Client: The target is glutaredoxin from Florideophyceae.

Target sequence: MAKPIMDLIVKQDIEQLIHDHTIMIFMKGSKLEPMCGFSNSVIRIFNTFQIPYYTFNVLENTNIRQGIKIYSDWPTIPQVYIKGEFIGGADIIIGLYQSKKLQEVIEGQLHS

Starting binder: QRLVRFSREDVRDYFEEQLFRARRRNPGIRFTPETEREARAILARRSREELRDVMDDLELIRRVVREMVAEVLERARAAQ

The predicted pose of the binder on its target:
């Protein structure tokens, strides 16, 4: 299979989003109106920590929706970034939360 | 009580994510075009049989998807 080609402007937009915000979540829908059950599950989990986070609704930008999957080498939405580093998608976040390790991961990233 | 439901696309995407993770954890298992066809068939069958009316049960969806991934891995191992 040919190597995926990412538009440089799309890459710059993604990098700006993930570096301008300490916690950035690419999701389907918005905080007020999530459009996918997994996106909703992730933001509900983050709401429990009383920590600011930002969201980007990939349904509004097909180029970023496709580009973020190439950027992270991760095939699905949602995607969580903390201090510019990809942490995981829905299953990773849900798993960390259920095992009570997510707060430690968040704090580790914030202090790195 | 749950305000946001899980669509067929949500379940398919979650299955894709779990397969992606499983492939990384099992580099010795070959995923051929036949494996991909079997994965799609498994998804279609299990979705019809067990998830047809499930719209808001995250833990059931996660369990069924994990079982589907296990089934794919079992078939891929047997083909080697």
């Amino acid at each position: 299979m040919a190597k995926p080609i990412m538009d440089l402007i799309v890459k710059q937009d993604i990098e700006q989003l993930i570096h301008d915000h300490t916690i950035m979540i690419f999701m389907k829908g918005s905080k007020l109106e999530p459009m996918c059950g997994f996106s909703n599950s992730v933001i509900r989990i983050f709401n429990t920590f009383q920590i600011p986070y930002y969201t980007f609704n990939v349904l509004e930008n097909t180029n970023i929706r496709q580009g973020i999957k190439i950027y992270s080498d991760w095939p699905t939405i949602p995607q969580v970034y903390i201090k510019g580093e990809f942490i995981g998608g829905a299953d990773i976040i849900i798993g960390l939360y259920q095992s009570k390790k997510l707060q430690e991961v968040i704090e580790g990233q914030l202090h790195s | 009580q749950r305000l946001v439901r899980f669509s067929r696309e949500d379940v398919r995407d979650y299955f894709e994510e779990q397969l992606f993770r499983a492939r990384r954890r099992n580099p010795g298992i070959r995923f051929t075009p036949e494996t991909e066809r079997e994965a799609r068939a498994i998804l279609a069958r299990r979705s019809r049989e067990e998830l047809r009316d499930v719209m808001d049960d995250l833990e059931l969806i996660r369990r069924v998807v994990r079982e589907m991934v296990a089934e794919v891995l079992e078939r891929a191992r047997a083909a080697q």

Consultant: All structures and binding effects here are computed predictions, not laboratory measurements.

Client: Can the binder substitutions Phe20Asp and Glu59Asp be regarded as beneficial for engaging the target?

Consultant: No, the pair is predicted to be detrimental. In the starting binder, Phe20 in helix 1 rests against target Trp74 and Pro75, while Glu59 in helix 3 hydrogen-bonds to target Gln98. The variant cannot be placed reliably on the target. Aspartate probably suits those nonpolar rings poorly and may be too short at position 59, but either change could be responsible. The starting design remains the current lead.

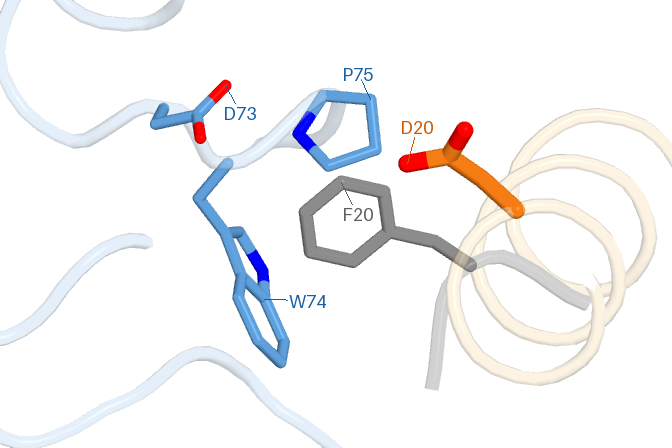
Phe20Asp, with the old side chain gray, the new one orange, and target Asp73, Trp74 and Pro75 blue. In every panel, a dashed line is a polar contact in that particular model; the description keeps to bonds found in a majority of the models.

Client: Pick the word for binding with Val4Ile and Arg66Tyr: stronger or weaker?

Consultant: Stronger, by prediction, so both enter the current lead. The binder's loop residue Val4 touches target Cys36 and Asn40, whereas the larger isoleucine lies across target Gly37, Asn40, Ser41 and Arg44. In binder helix 3, Arg66 has no lasting partner, but tyrosine leans on target Asp91 and hydrogen-bonds to it. Either substitution, or both, could supply the gain.

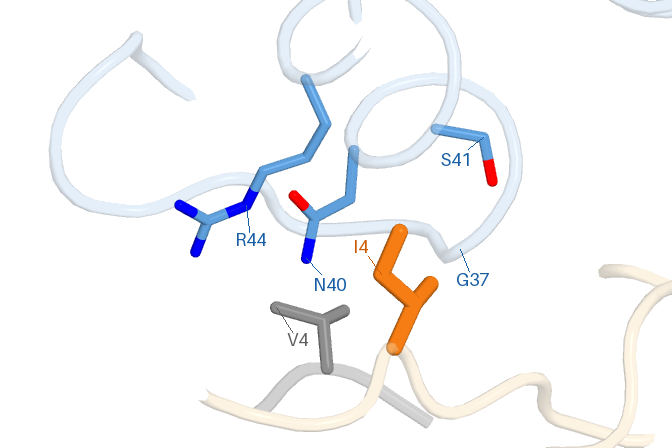
Val4Ile beside target Gly37, Asn40, Ser41 and Arg44.

Client: In what direction, if any, would Asp10Arg with Glu17Leu move binding?

Consultant: Sharply downward in the prediction, and the pair is dropped. In binder helix 1, Asp10 sits against target Cys36 and Phe38 and hydrogen-bonds to the backbone of target Gly37. Binder Glu17 touches target Trp74 and hydrogen-bonds to target Thr76 and the Asp91 backbone. No dependable complex emerges for the variant. Carboxylates accept hydrogen bonds well, and probably neither replacement can fill that role.

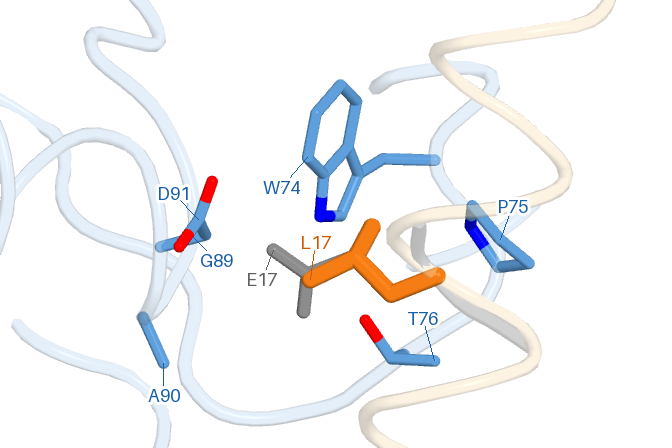
Glu17Leu among target residues including Trp74, Thr76 and Asp91.

Client: Does Arg62Val confer improved recognition of the target?

Consultant: No, predicted recognition worsens greatly, so arginine stays. From binder helix 3, Arg62 forms a salt bridge with target Asp91, lies against target Ile94 and hydrogen-bonds to target Gln98. With valine, the binder finds no convincing placement. A short, uncharged side chain presumably cannot replace arginine's reach and polar tip.

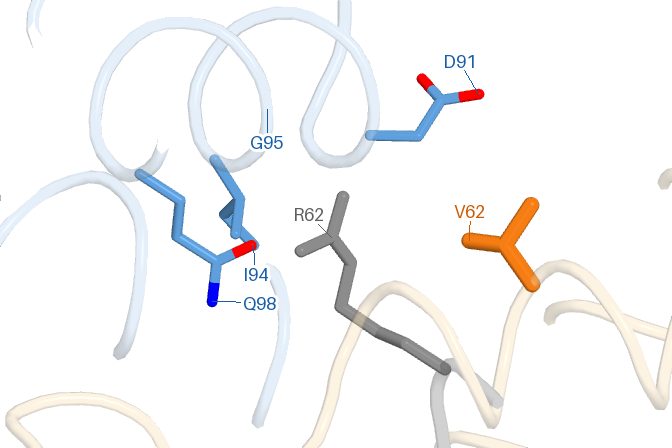
Arg62Val with target Asp91, Ile94, Gly95 and Gln98.

Client: Which direction does affinity move with Glu16Arg and Arg21Leu?

Consultant: Downward, as modelled, and neither is kept. Both lie in binder helix 1. Leu21 preserves Arg21's contact with target Trp74 but loses its salt bridge to target Asp91. Binder Glu16 has no stable contact in the current lead, and arginine there only grazes target Pro75. The missing salt bridge is the likelier cause, though this round does not isolate it.

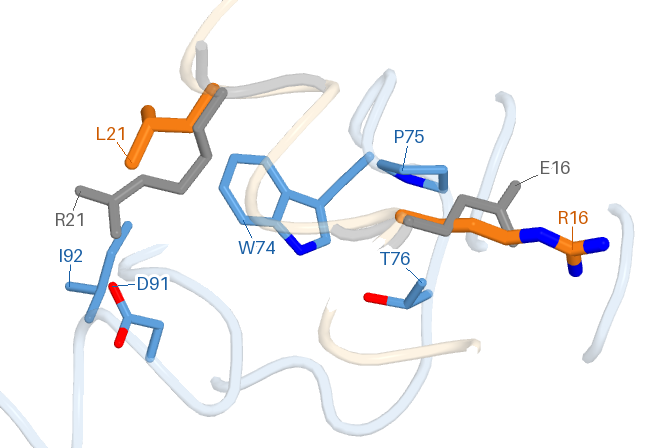
Arg21Leu and Glu16Arg near target Trp74, Pro75, Thr76, Asp91 and Ile92.

Client: Can Arg2Glu with Thr35Gln be regarded as beneficial?

Consultant: Yes, the pair is predicted to be beneficial, and both join the current lead. The binder's loop residue Arg2 puts a positive charge near target Arg44. Glutamate removes that pairing of like charges and makes a backbone hydrogen bond with the same arginine. Position 35, in binder helix 2, has no persistent target contact before or after, so the charge reversal is the more plausible contributor.

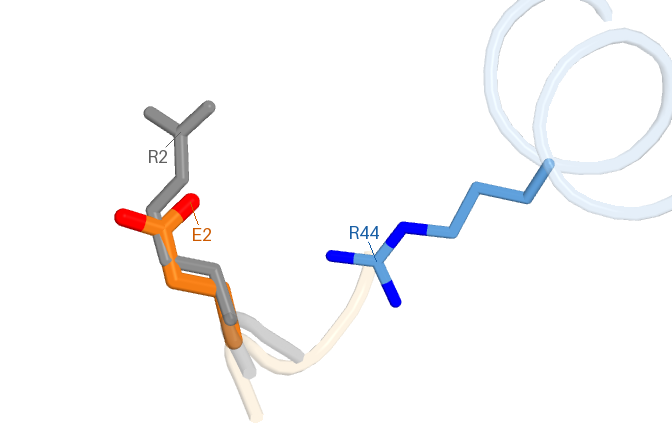
Arg2Glu next to target Arg44.

Client: Is binding stronger or weaker with Tyr14Leu and Arg62Tyr?

Consultant: Much weaker, by prediction, so the current lead stands. In binder helix 1, Leu14 still touches target Phe38 but lacks Tyr14's packing and hydrogen bond with target Asp91. Binder Tyr62 rests on that aspartate, giving up the salt bridge and the contacts with target Ile94 and Gln98.

Elsewhere, binder Ile4, Gln18 and Glu59 lose contacts with target Asn40, Asp91 and Gln98 respectively, and binder Glu17 now sits near the like charge of target Asp91. Stripping polar partners from that aspartate probably accounts for much of the loss.

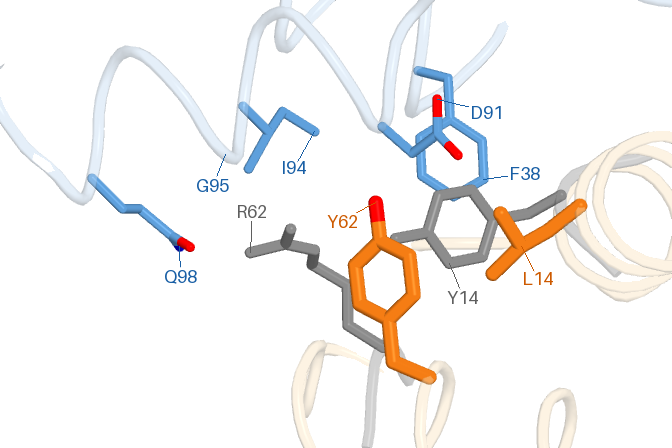
Arg62Tyr and Tyr14Leu with target Phe38, Asp91, Ile94, Gly95 and Gln98.

Client: In what direction, if any, would Glu17Ile alone move binding?

Consultant: Steeply downward, as computed, so glutamate is retained. Isoleucine's side chain cannot reproduce its hydrogen bonds to target Thr76 and the Asp91 backbone, and the variant has no trustworthy bound arrangement. Together with the earlier round containing leucine here, this suggests that the site needs a hydrogen-bond acceptor more than nonpolar bulk.

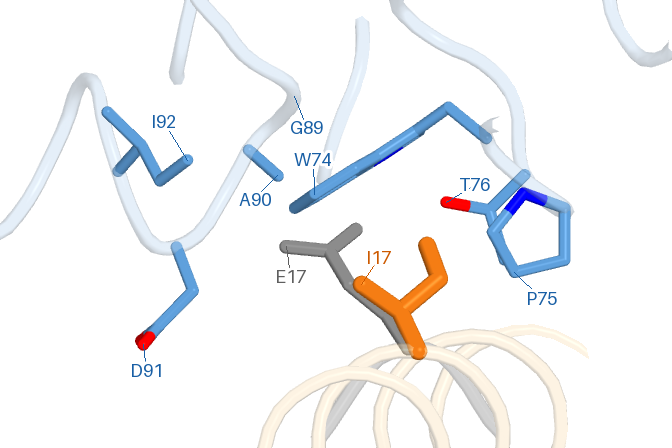
Glu17Ile among target residues including Trp74, Thr76, Ala90 and Asp91.

Client: Does Ile4Val with Glu59Tyr confer improved recognition?

Consultant: No, modelled recognition becomes far worse, and both are discarded. The pair shortens binder Ile4, which covers the target patch around Asn40, and replaces binder Glu59, a hydrogen-bond partner of target Gln98. The binder's position becomes too uncertain to assign new contacts. Since the starting design docks with Val4, the bulky tyrosine is a reasonable suspect, but the effects are not separated.

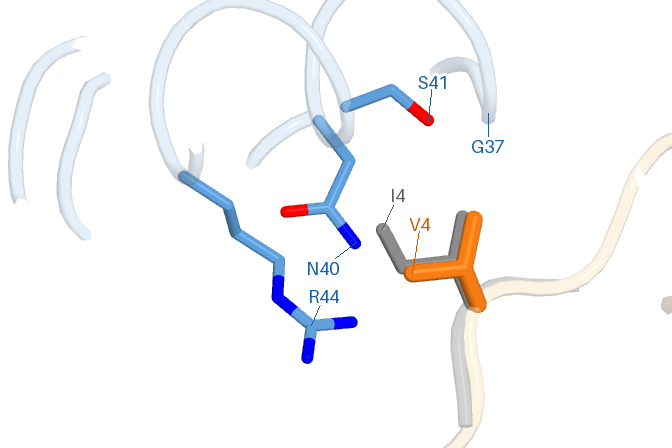
Ile4Val facing target Gly37, Asn40, Ser41 and Arg44.

Client: Which direction does affinity move with Ile4Ser?

Consultant: Predicted affinity moves far downward, so isoleucine stays. Serine hydrogen-bonds to target Asn40 and Ser41, but gives up isoleucine's packing against those residues and target Gly37 and Arg44. Surface hydrogen bonds compete with water, and these apparently do not repay the lost coverage.

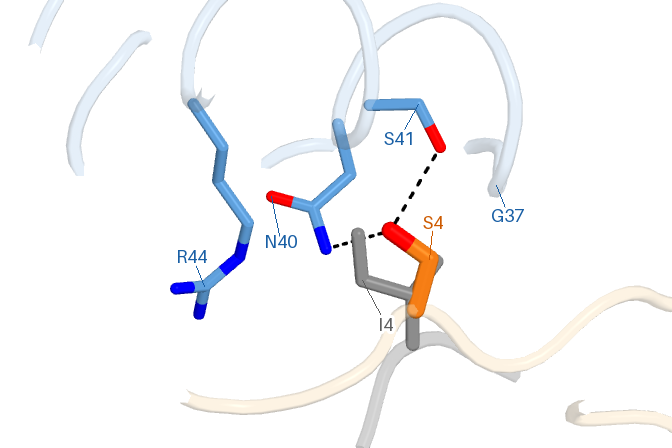
Ile4Ser alongside target Gly37, Asn40, Ser41 and Arg44.

Client: Can Gln18Val be regarded as beneficial for engaging the target?

Consultant: Yes, the predicted benefit is large, and this variant becomes the current lead. In binder helix 1, valine loses glutamine's hydrogen bond to target Asp91 but still nestles against it. Its neighbour, binder Glu17, gains packing with target Gly89 and Asp91 and a hydrogen bond to the backbone of target Ala90. The smaller side chain may let that glutamate settle more closely, outweighing the lost bond.

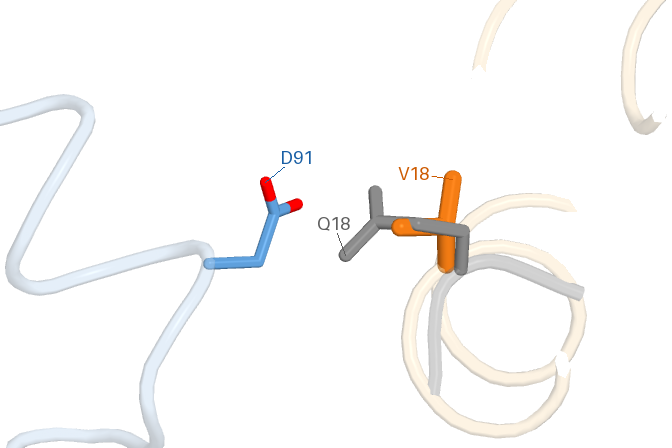
Gln18Val beside target Asp91.

Client: Pick the word for the Ala41Arg variant's binding: stronger or weaker?

Consultant: Neither; it is predicted to be about equal, and the substitution is not adopted. At this position in binder helix 2, neither alanine nor arginine holds a contact with the target, so the added charge probably has nothing to act on.

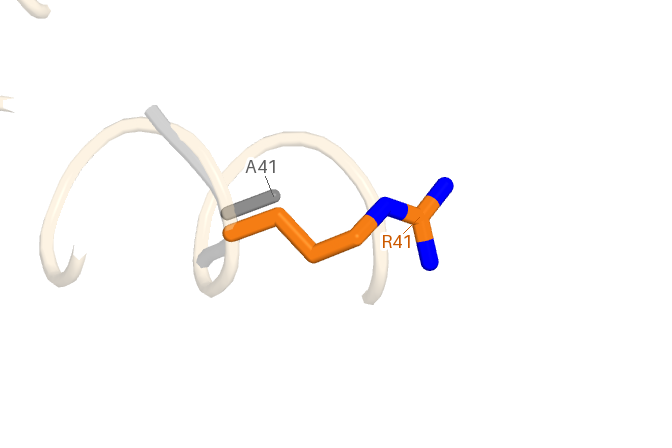
Ala41Arg, with no target residue near enough to draw.

Client: In what direction, if any, would Val64Ala move binding?

Consultant: Computed binding stays about where it is, and valine remains. Although binder helix 3 carries several interface residues, position 64 engages the target with neither side chain, which may be why trimming it matters little.

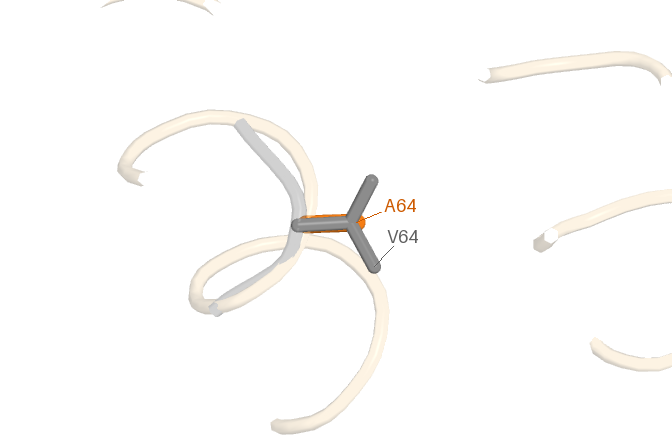
Val64Ala, with no target residue within drawing range.

Client: Does Glu34Ala confer improved recognition?

Consultant: No, predicted recognition is essentially unaffected, so the current lead is unchanged. Glu34, in binder helix 2, has no regular partner on the target, and alanine gains none. Its charge appears dispensable to the interface.

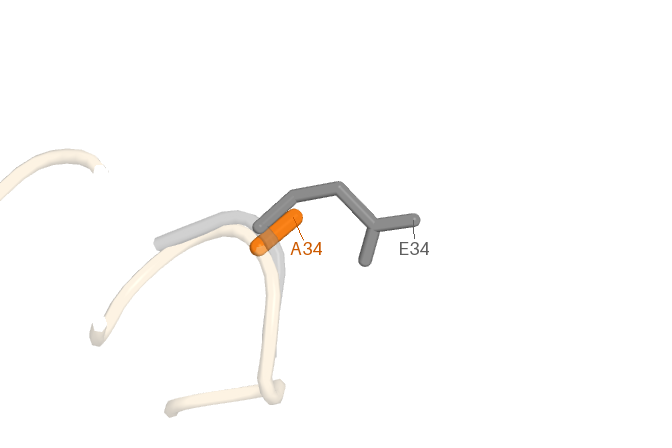
Glu34Ala, with no target residue close enough to show.

Client: Which direction does affinity move when Glu16Val accompanies Glu34Ala?

Consultant: Nowhere appreciable in the prediction, and the pair is left out. In the current lead, binder Glu16 now lies against target Pro75 and Thr76, and valine does the same. Binder position 34 still makes no lasting contact. The packing at position 16 seems not to need a charge.

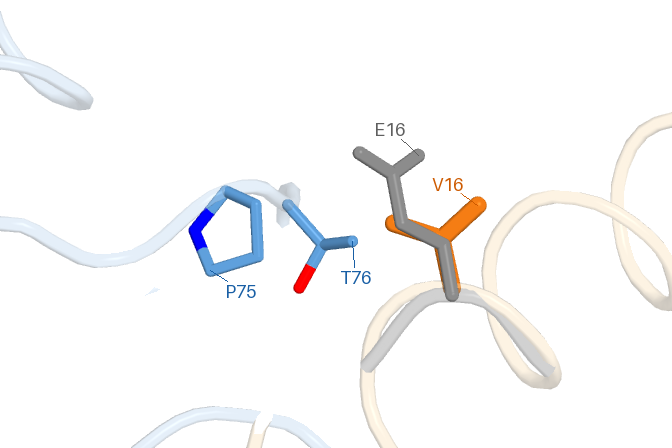
Glu16Val with target Pro75 and Thr76.

Client: Can Phe6Met be regarded as beneficial?

Consultant: No, it is predicted to be strongly detrimental, so phenylalanine stays. Methionine in this binder loop touches target Gly37 and Phe38 just as phenylalanine does. However, nearby binder Ile4 loses target Ser41 and Arg44 and picks up target Pro34. The rigid aromatic ring may hold the loop in a way that flexible methionine cannot.

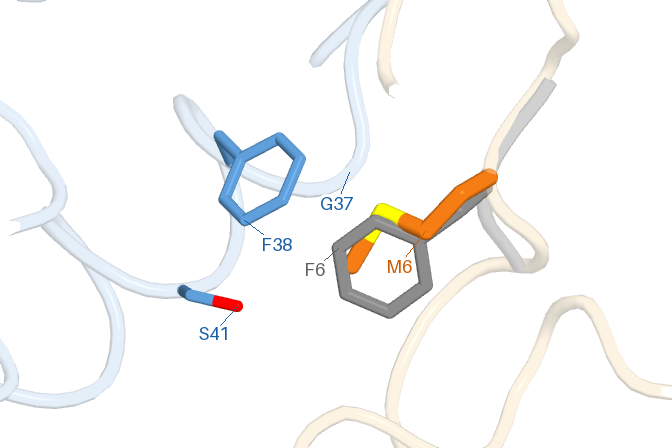
Phe6Met near target Gly37, Phe38 and Ser41.

Client: Which design is best overall?

Consultant: The one carrying Arg2Glu, Val4Ile, Gln18Val, Thr35Gln and Arg66Tyr. It is predicted to bind far better than the start, with a confidently modelled interface.

Final sequence: QELIRFSREDVRDYFEEVLFRARRRNPGIRFTPEQEREARAILARRSREELRDVMDDLELIRRVVYEMVAEVLERARAAQ

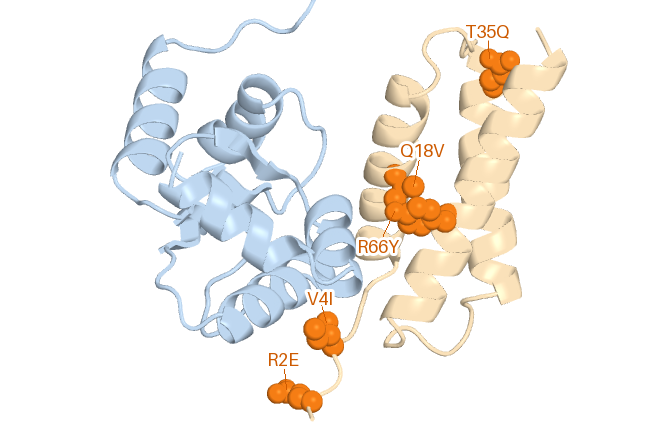
The whole final complex, with the target pale blue, the binder pale orange and side chains that differ from the start as orange spheres.

Client: What does this target want from a binder?

Consultant: The predictions favor surrounding target Asp91 with salt bridges from binder Arg21 and Arg62 and hydrogen bonds from binder Tyr14 and Tyr66, though only Arg62 is tested alone. They also favor glutamate at binder position 17, bonding to target Thr76 and the Ala90 and Asp91 backbone, with a compact valine at position 18.

In the binder's loop, they favor isoleucine at 4 and phenylalanine at 6 against the target surface from Gly37 to Arg44. Paired substitutions give less certain support for binder Glu2, which forms a salt bridge with target Arg44 in the final design, and for binder Asp10, Phe20 and Glu59, facing target Gly37, Trp74 and Gln98 respectively.

The predictions argue against making the binder's charged anchors nonpolar, or trading its loop packing for small polar or flexible side chains. The substitutions tried at binder positions 34, 41 and 64, outside the contact surface, offer no expected gain.